# Binder design against a polymerase beta nucleotidyltransferase domain

This site asks a binder to cover exposed hydrocarbon while also accommodating charge. Leucines and isoleucines lie beside acidic side chains, with a lysine-rich stretch and open backbone groups nearby. The target is a polymerase beta nucleotidyltransferase domain-containing protein from Candidatus Berkelbacteria, and the binder is a helical miniprotein of 82 residues.

Target sequence: MNLSQIKKKVIPILKSRQIAKAAIFGSYADRSSNKQSDIDILIDFGKNKHKKSLLDLIGLEQELTDATQTKVDLITYGSIYPPLKETIAKQQKTIL

Starting binder: MFKDLFDEAEKALEKAFETGDIREAIREIIKIIKKSDLDSSITSKMVSKFKFVLDNGDDKHFDKLVPALKRLFKEYEKEQEQ

Co-folded model of the target and the binder:
Amino acid sequence: MNLSQIKKKVIPILKSRQIAKAAIFGSYADRSSNKQSDIDILIDFGKNKHKKSLLDLIGLEQELTDATQTKVDLITYGSIYPPLKETIAKQQKTIL
Amino acid sequence: MFKDLFDEAEKALEKAFETGDIREAIREIIKIIKKSDLDSSITSKMVSKFKFVLDNGDDKHFDKLVPALKRLFKEYEKEQEQ
Repeated sequence: MNLSQIKKKVIPILKSRQIAKAAIFGSYADRSSNKQSDIDILIDFGKNKHKKSLLDLIGLEQELTDATQTKVDLITYGSIYPPLKETIAKQQKTIL
Repeated sequence: MFKDLFDEAEKALEKAFETGDIREAIREIIKIIKKSDLDSSITSKMVSKFKFVLDNGDDKHFDKLVPALKRLFKEYEKEQEQ
């Protein structure tokens, strides 16, 4: 599955969940992905972020995994582990 | 060694269930992950996910949080083994 196909499946789901902002990072962003690669996505829950729990994050992750038939791994912009920030800034591809 | 990582994390969660101090358990889990032999790309994502729990500070769902954390640990261990 290429980046364009991933975006077509992912964006409608993110919009239905009122996600304000999203980007792909990792191997799908730098085109080093293979069939075993996870789809790494950054999201921002936006206005509702203070109401969101780990259960909400995992639930959305599973919905995206089901839609893409590829394991999706979600993290949020506000909680990025700092050593990862530079890598993400260089490679991220905004999708929403 | 992944079994040892799970055992340590599980102990931290069990203690948090007894004391009610979930934030301390999550901090301990993050320390355990950072010292592990896991690939750095996996540890960075794991820490980001557990940091989300700390930053959102929602401990009123404690009874559901522990199973969710255990599931998350198993998913990343599976990713490491691929």

All structures and binding outcomes here come from computed models of the complex, and none is measured. The binder initially meets the target mostly through helices 3 and 4, and every mutation is in the binder.

## 1. K45R, R71K and Y76F

On this prediction, K45R, R71K and Y76F together would weaken binding, so the starting design remains the running best. The binder's Lys45, in helix 3, forms salt bridges with target Asp40 and Asp73. Arginine reaches target Ile75 but keeps only the Asp73 bridge. In helix 4, Lys71 lacks the arginine's hydrogen bond to target Gln62, and Phe76 has no hydroxyl to offer target Asp73. Each mutation gives up a polar interaction, and any could contribute.

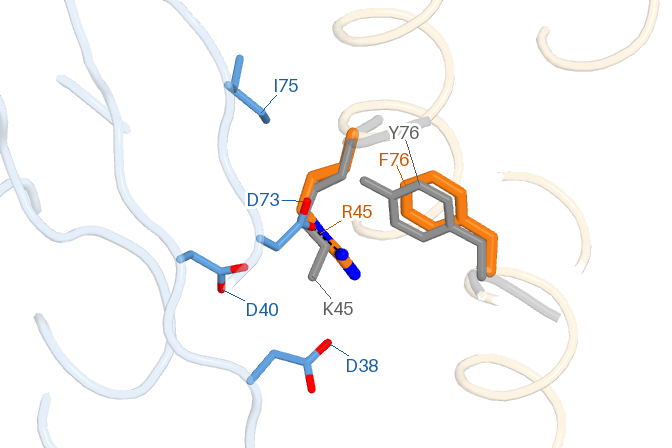
K45R and Y76F near target Asp38, Asp40, Asp73 and Ile75, with old side chains gray, new ones orange and target residues blue. Here and below, any dashes link polar atoms that lie close in one sampled model; the text follows the consensus of the predictions, so the two can differ.

## 2. K34L, K49Y and N56R

My read on K34L, K49Y and N56R is a large predicted loss in affinity, and they are dropped. The variant has no reliable placement, so only the old contacts are informative. Binder Lys34, in helix 2, rests against target Tyr81. In helix 3, Asn56 hydrogen-bonds to the target backbone at Lys49 and Lys52, while the binder's own Lys49 pairs with target Glu61 and Asp73. Removing that positive charge is a plausible cause, though not isolated here.

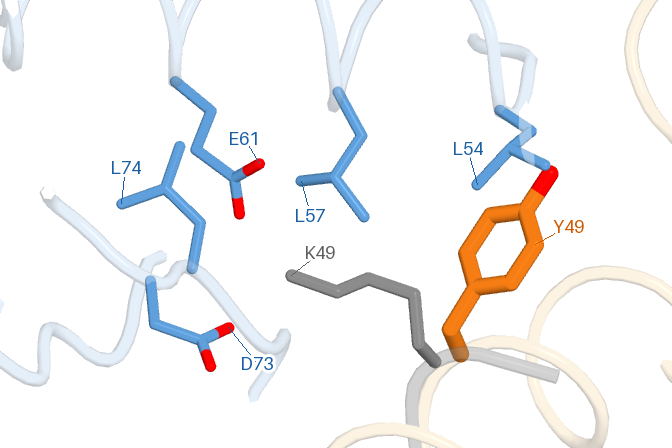
K49Y overlaid on the earlier design's pose, with target Leu54, Leu57, Glu61, Asp73 and Leu74.

## 3. F52H

Where F52H is made, predicted affinity falls sharply, and phenylalanine stays. This helix 3 ring sits among target Phe45, Lys52, Ser53, Leu54, Leu57 and Thr76. With histidine, the model cannot settle on a bound arrangement. A smaller, more polar ring probably suits this largely hydrophobic pocket poorly.

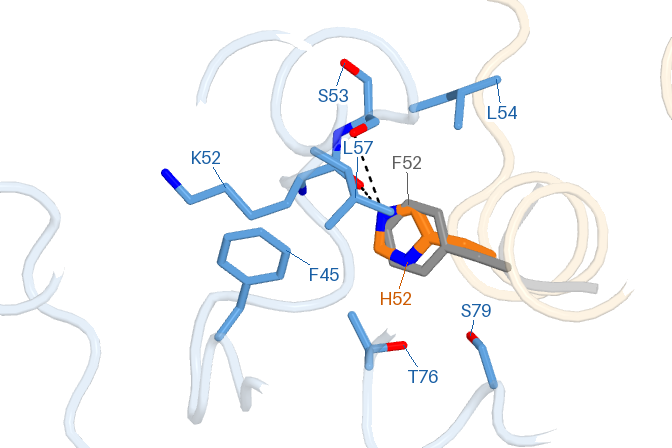
F52H with target Phe45, Lys52, Ser53, Leu54, Leu57 and Thr76.

## 4. D58A

D58A is predicted to strengthen binding and joins the running best. In the loop between binder helices 3 and 4, Asp58 only grazes target Ser53, whereas alanine nestles against target Lys51 and Lys52. Neighbouring binder Asp59 now meets target Ser53 and Leu54 and hydrogen-bonds to the Leu54 backbone, although binder Phe52 and Asn56 give up some contacts. The small side chain seems to let the loop seat more closely.

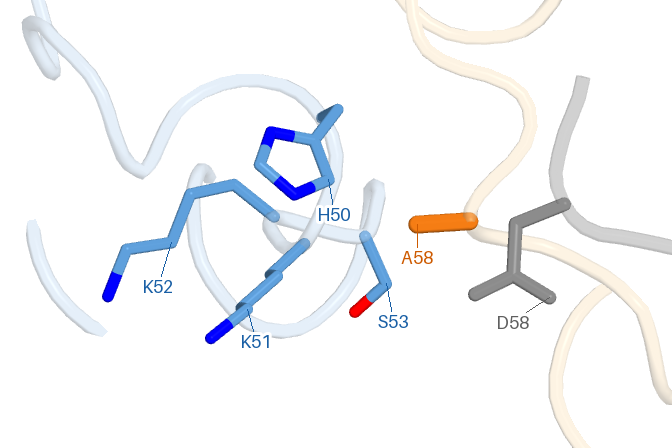
D58A with target His50, Lys51, Lys52 and Ser53.

## 5. K49L

For K49L, the model points to a large loss in affinity, and the mutation is discarded. Binder Lys49 lays its hydrocarbon stem along target Leu57, while its amine engages target Glu61, Asp73 and the Leu74 backbone. Leucine offers only hydrocarbon, and no dependable complex emerges. Together with the tyrosine variant in trial 2, this suggests that the site needs the charged tip.

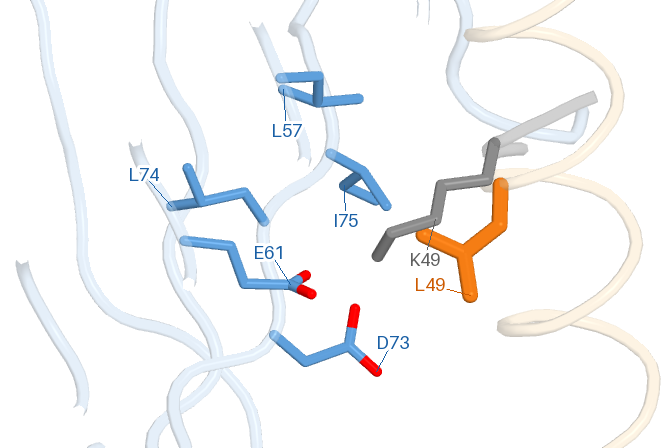
K49L overlaid on the earlier design's pose, with target Leu57, Glu61, Asp73, Leu74 and Ile75.

## 6. K51S and N56S

With K51S and N56S, the binder's predicted affinity climbs, and both are carried forward. Binder Ser51 keeps the lysine's contact with target Ser79. Ser56 trades the asparagine's hydrogen bond to the target Lys49 backbone for one to the Lys52 backbone, while still touching Lys49. Elsewhere in helix 3, Ser44, Ser48 and Phe50 gain contacts with target Tyr81, Ser79 and Leu54 respectively, though Asp55 loses its bond to target Ser79. Shorter side chains may let the helix settle, but neither mutation can be credited alone.

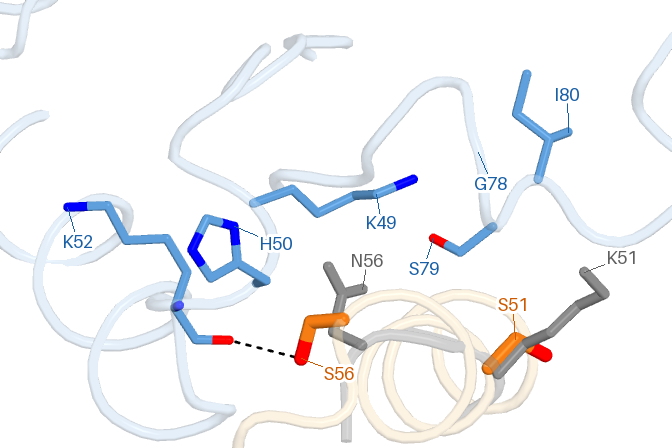
N56S and K51S with target Lys49, His50, Lys52, Gly78, Ser79 and Ile80.

## 7. A58Q

By this prediction, A58Q would make binding weaker, so alanine is retained. Glutamine extends the binder loop's reach from target Lys51 and Lys52 to His50 and Ser53, hydrogen-bonding to the His50 backbone. However, binder Asp59 loses its Ser53 contact and its bond to the target Leu54 backbone. As with the original aspartate, a larger residue at 58 appears to keep its neighbour from seating.

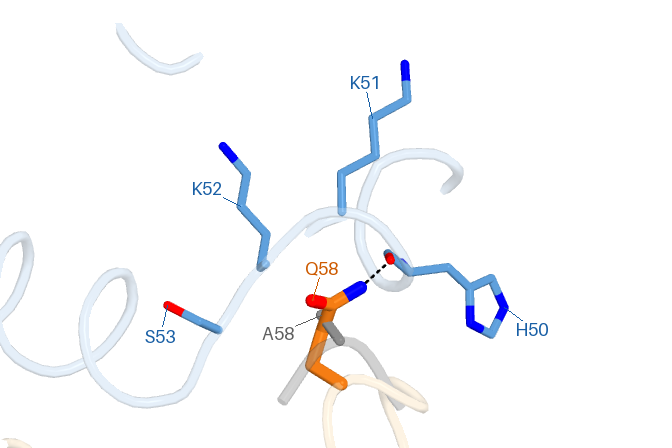
A58Q with target His50, Lys51, Lys52 and Ser53.

## 8. S48N, V53L and R71M

I read S48N, V53L and R71M as a large loss in predicted affinity, and none is kept. In binder helix 3, Asn48 still touches target Ile75 but lacks the serine's hydrogen bonds with target Ser79 and Tyr81. Leu53, like valine, contacts target Leu54. In helix 4, Met71 meets target Leu55, whereas arginine lies against Ile58. Binder Ser44 also leaves target Tyr81 and Leu84, and binder Lys45 loses target Asp40. Crowding at 48 could explain this, but the mutations are not separated.

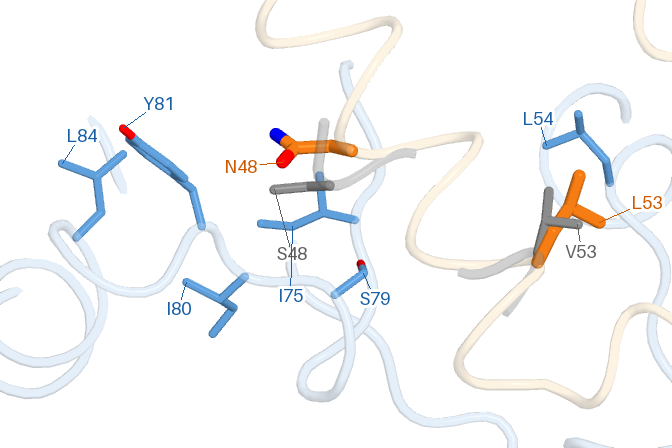
S48N and V53L with target Leu54, Ile75, Ser79, Ile80, Tyr81 and Leu84.

## 9. F52L

When F52L is made, modelled affinity drops steeply, and the running best stands. Binder Phe52 here contacts target Phe45, Lys52, Leu57 and Thr76, while the leucine variant cannot be placed with confidence. Since polar histidine and nonpolar leucine both fare badly, the pocket probably needs the size and flat shape of the phenyl ring as well as its hydrophobicity.

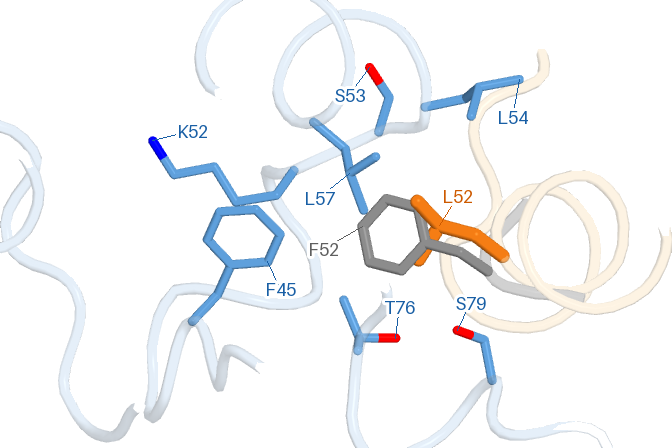
F52L with target Phe45, Lys52, Ser53, Leu54, Leu57 and Thr76.

## 10. A68M

In this model, A68M would weaken binding, and it is set aside. Ala68, in binder helix 4, already touches target Leu54 and Leu55. Methionine adds target Ile58, but binder Phe50 loses target Leu54. Although the chemistry matches, the extra bulk may disturb an already snug fit.

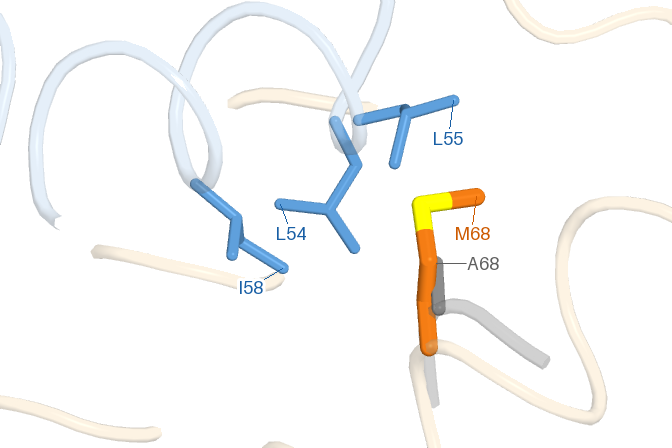
A68M with target Leu54, Leu55 and Ile58.

## 11. V47I, P67K and E75K

My reading of V47I, P67K and E75K is a large predicted gain in affinity, and all enter the running best. In binder helix 3, Ile47 keeps valine's contact with target Tyr81. In helix 4, Lys67 reaches target Leu55, where proline makes no lasting contact. Binder Glu75 sits near the like-charged target Glu61, whereas Lys75 forms salt bridges with target Glu61 and Asp73 and hydrogen-bonds to the Val72 backbone. Turning repulsion into attraction is the most evident explanation, though no variant isolates it.

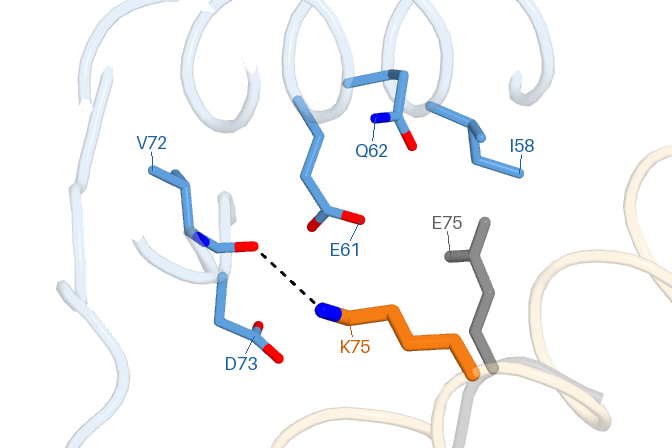
E75K with target Ile58, Glu61, Gln62, Val72 and Asp73.

## 12. K34E

Where K34E is made, predicted affinity is essentially preserved, and it is not adopted. In binder helix 2, glutamate hydrogen-bonds to target Tyr81, which the lysine simply leans on. Elsewhere, binder Lys75 loses its bridge to target Asp73. The changes may offset each other, and position 34 appears to accept either charge.

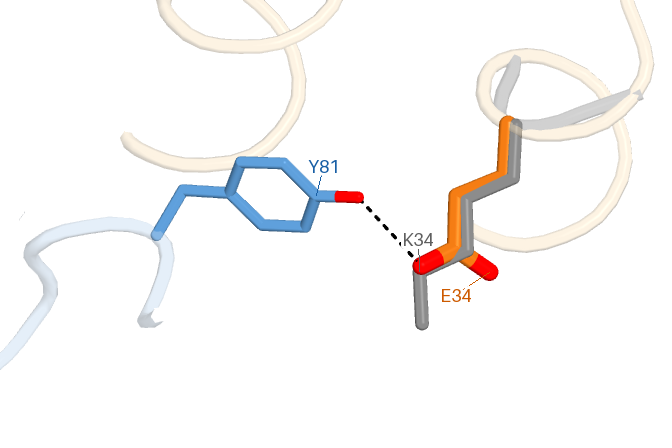
K34E with target Tyr81.

## 13. K34E and D59P

On this prediction, K34E with D59P would make binding weaker, and the pair is dropped. Binder Glu34 again bonds to target Tyr81. In the loop, Pro59 only brushes target His50, giving up the aspartate's contact with target Ser53 and its bond to the Leu54 backbone. Binder Ala58 also loses target Lys52. Because K34E alone is neutral, proline is the likely cause: it restricts the loop and has no side-chain hydrogen-bond acceptor.

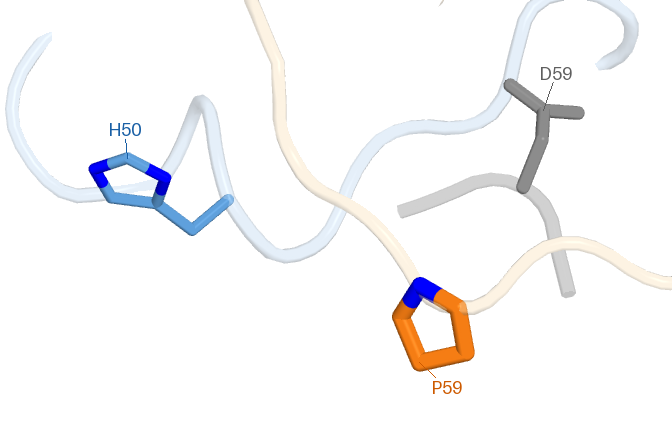
D59P near target His50, with the earlier binder overlaid on the new pose.

## 14. E10I and S41R

For E10I and S41R, I read no real difference in predicted affinity, so the running best is unchanged. Neither binder position 10, in helix 1, nor 41, in helix 3, contacts the target consistently before or after mutation. Binder Phe52 loses target Ser53 at no evident cost.

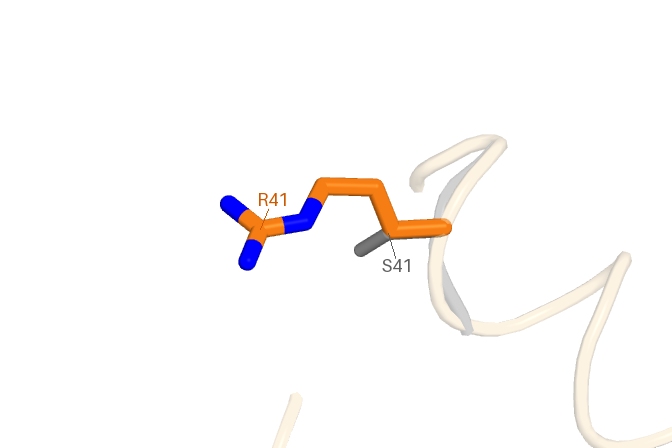
S41R, with no target residue close enough to be drawn.

## 15. Y76L

With Y76L, the binder's computed affinity slips, and tyrosine stays. Tyr76, in binder helix 4, both lies against target Asp73 and hydrogen-bonds to it, while leucine makes no sustained contact. Binder Lys49 also loses target Leu57, and binder Leu72 loses target Leu54. The tyrosine's reach and hydroxyl probably both help, consistent with the phenylalanine variant in trial 1.

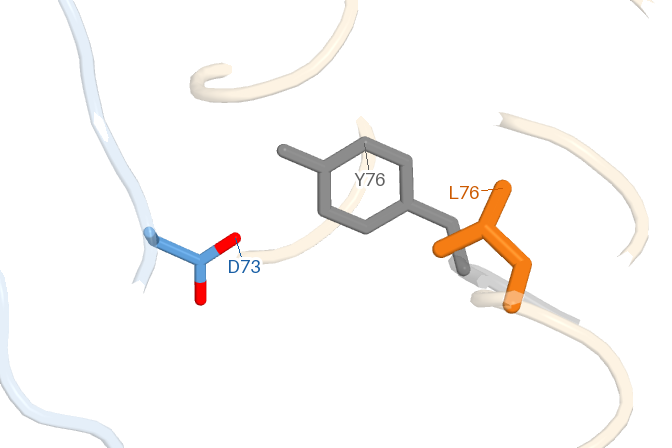
Y76L with target Asp73.

## 16. K34I, F50I and S51R

K34I, F50I and S51R together are predicted to leave binding about the same, and they are not carried forward. Binder Ile34 retains only a faint contact with target Tyr81, and Ile50 loses the phenylalanine's contact with target Leu54. Arg51 goes beyond the serine's contact with target Ser79, bonding to the Ser79 and Ile80 backbones and reaching Tyr81 and Pro82. Gains and losses may cancel, so no single mutation is shown to be neutral.

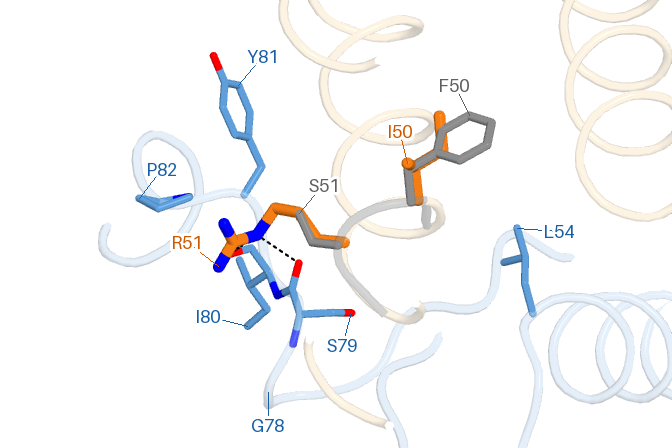
S51R and F50I with target Leu54, Gly78, Ser79, Ile80, Tyr81 and Pro82.

## 17. S44A

My read on S44A is no real change in predicted affinity, and serine is kept. Both residues touch target Tyr81 and Leu84 from binder helix 3, suggesting that the hydroxyl contributes little.

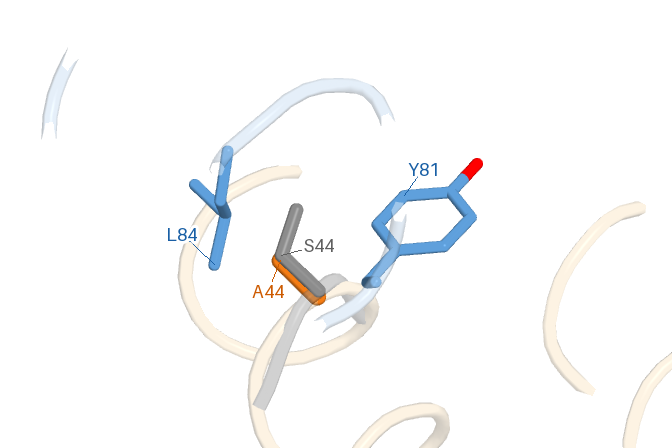
S44A with target Tyr81 and Leu84.

## The final design and what the target favors

The best design overall comes from trial 11 and carries V47I, K51S, N56S, D58A, P67K and E75K. Its interface is modelled with confidence, and it is predicted to bind far better than the starting design.

Final binder: MFKDLFDEAEKALEKAFETGDIREAIREIIKIIKKSDLDSSITSKMISKFSFVLDSGADKHFDKLVKALKRLFKKYEKEQEQ

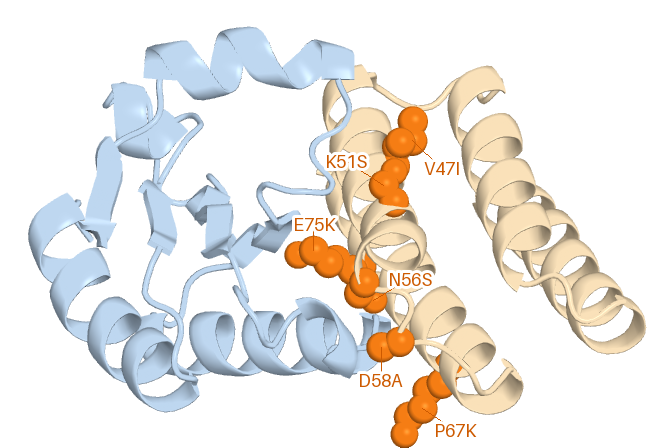
The final complex, with the target pale blue, the binder pale orange and side chains that differ from the start as orange spheres.

The predictions favor a binder anchored by phenylalanine at 52, in the pocket formed by target Phe45, Leu57 and Thr76, and by lysine at 49, facing target Glu61 and Asp73. Around that acidic patch they also favor tyrosine at binder position 76 and, on evidence from combined mutations, lysines at 45 and 75. In the binder loop, alanine at 58 and aspartate at 59 suit the target backbone around Ser53 and Leu54. Alanine at 68 fits against the target's leucines, and the serines at 48, 51 and 56 are supported less directly. Binder positions 34 and 44 tolerate the single mutations tried.

The models argue against replacing either anchor, putting proline at 59, or adding bulk at 58 or 68, even when it brings new contacts. Acidic residues facing the target's acidic patch also look best avoided, and binder Glu79, still close to target Asp38 and Asp73, remains an untested case.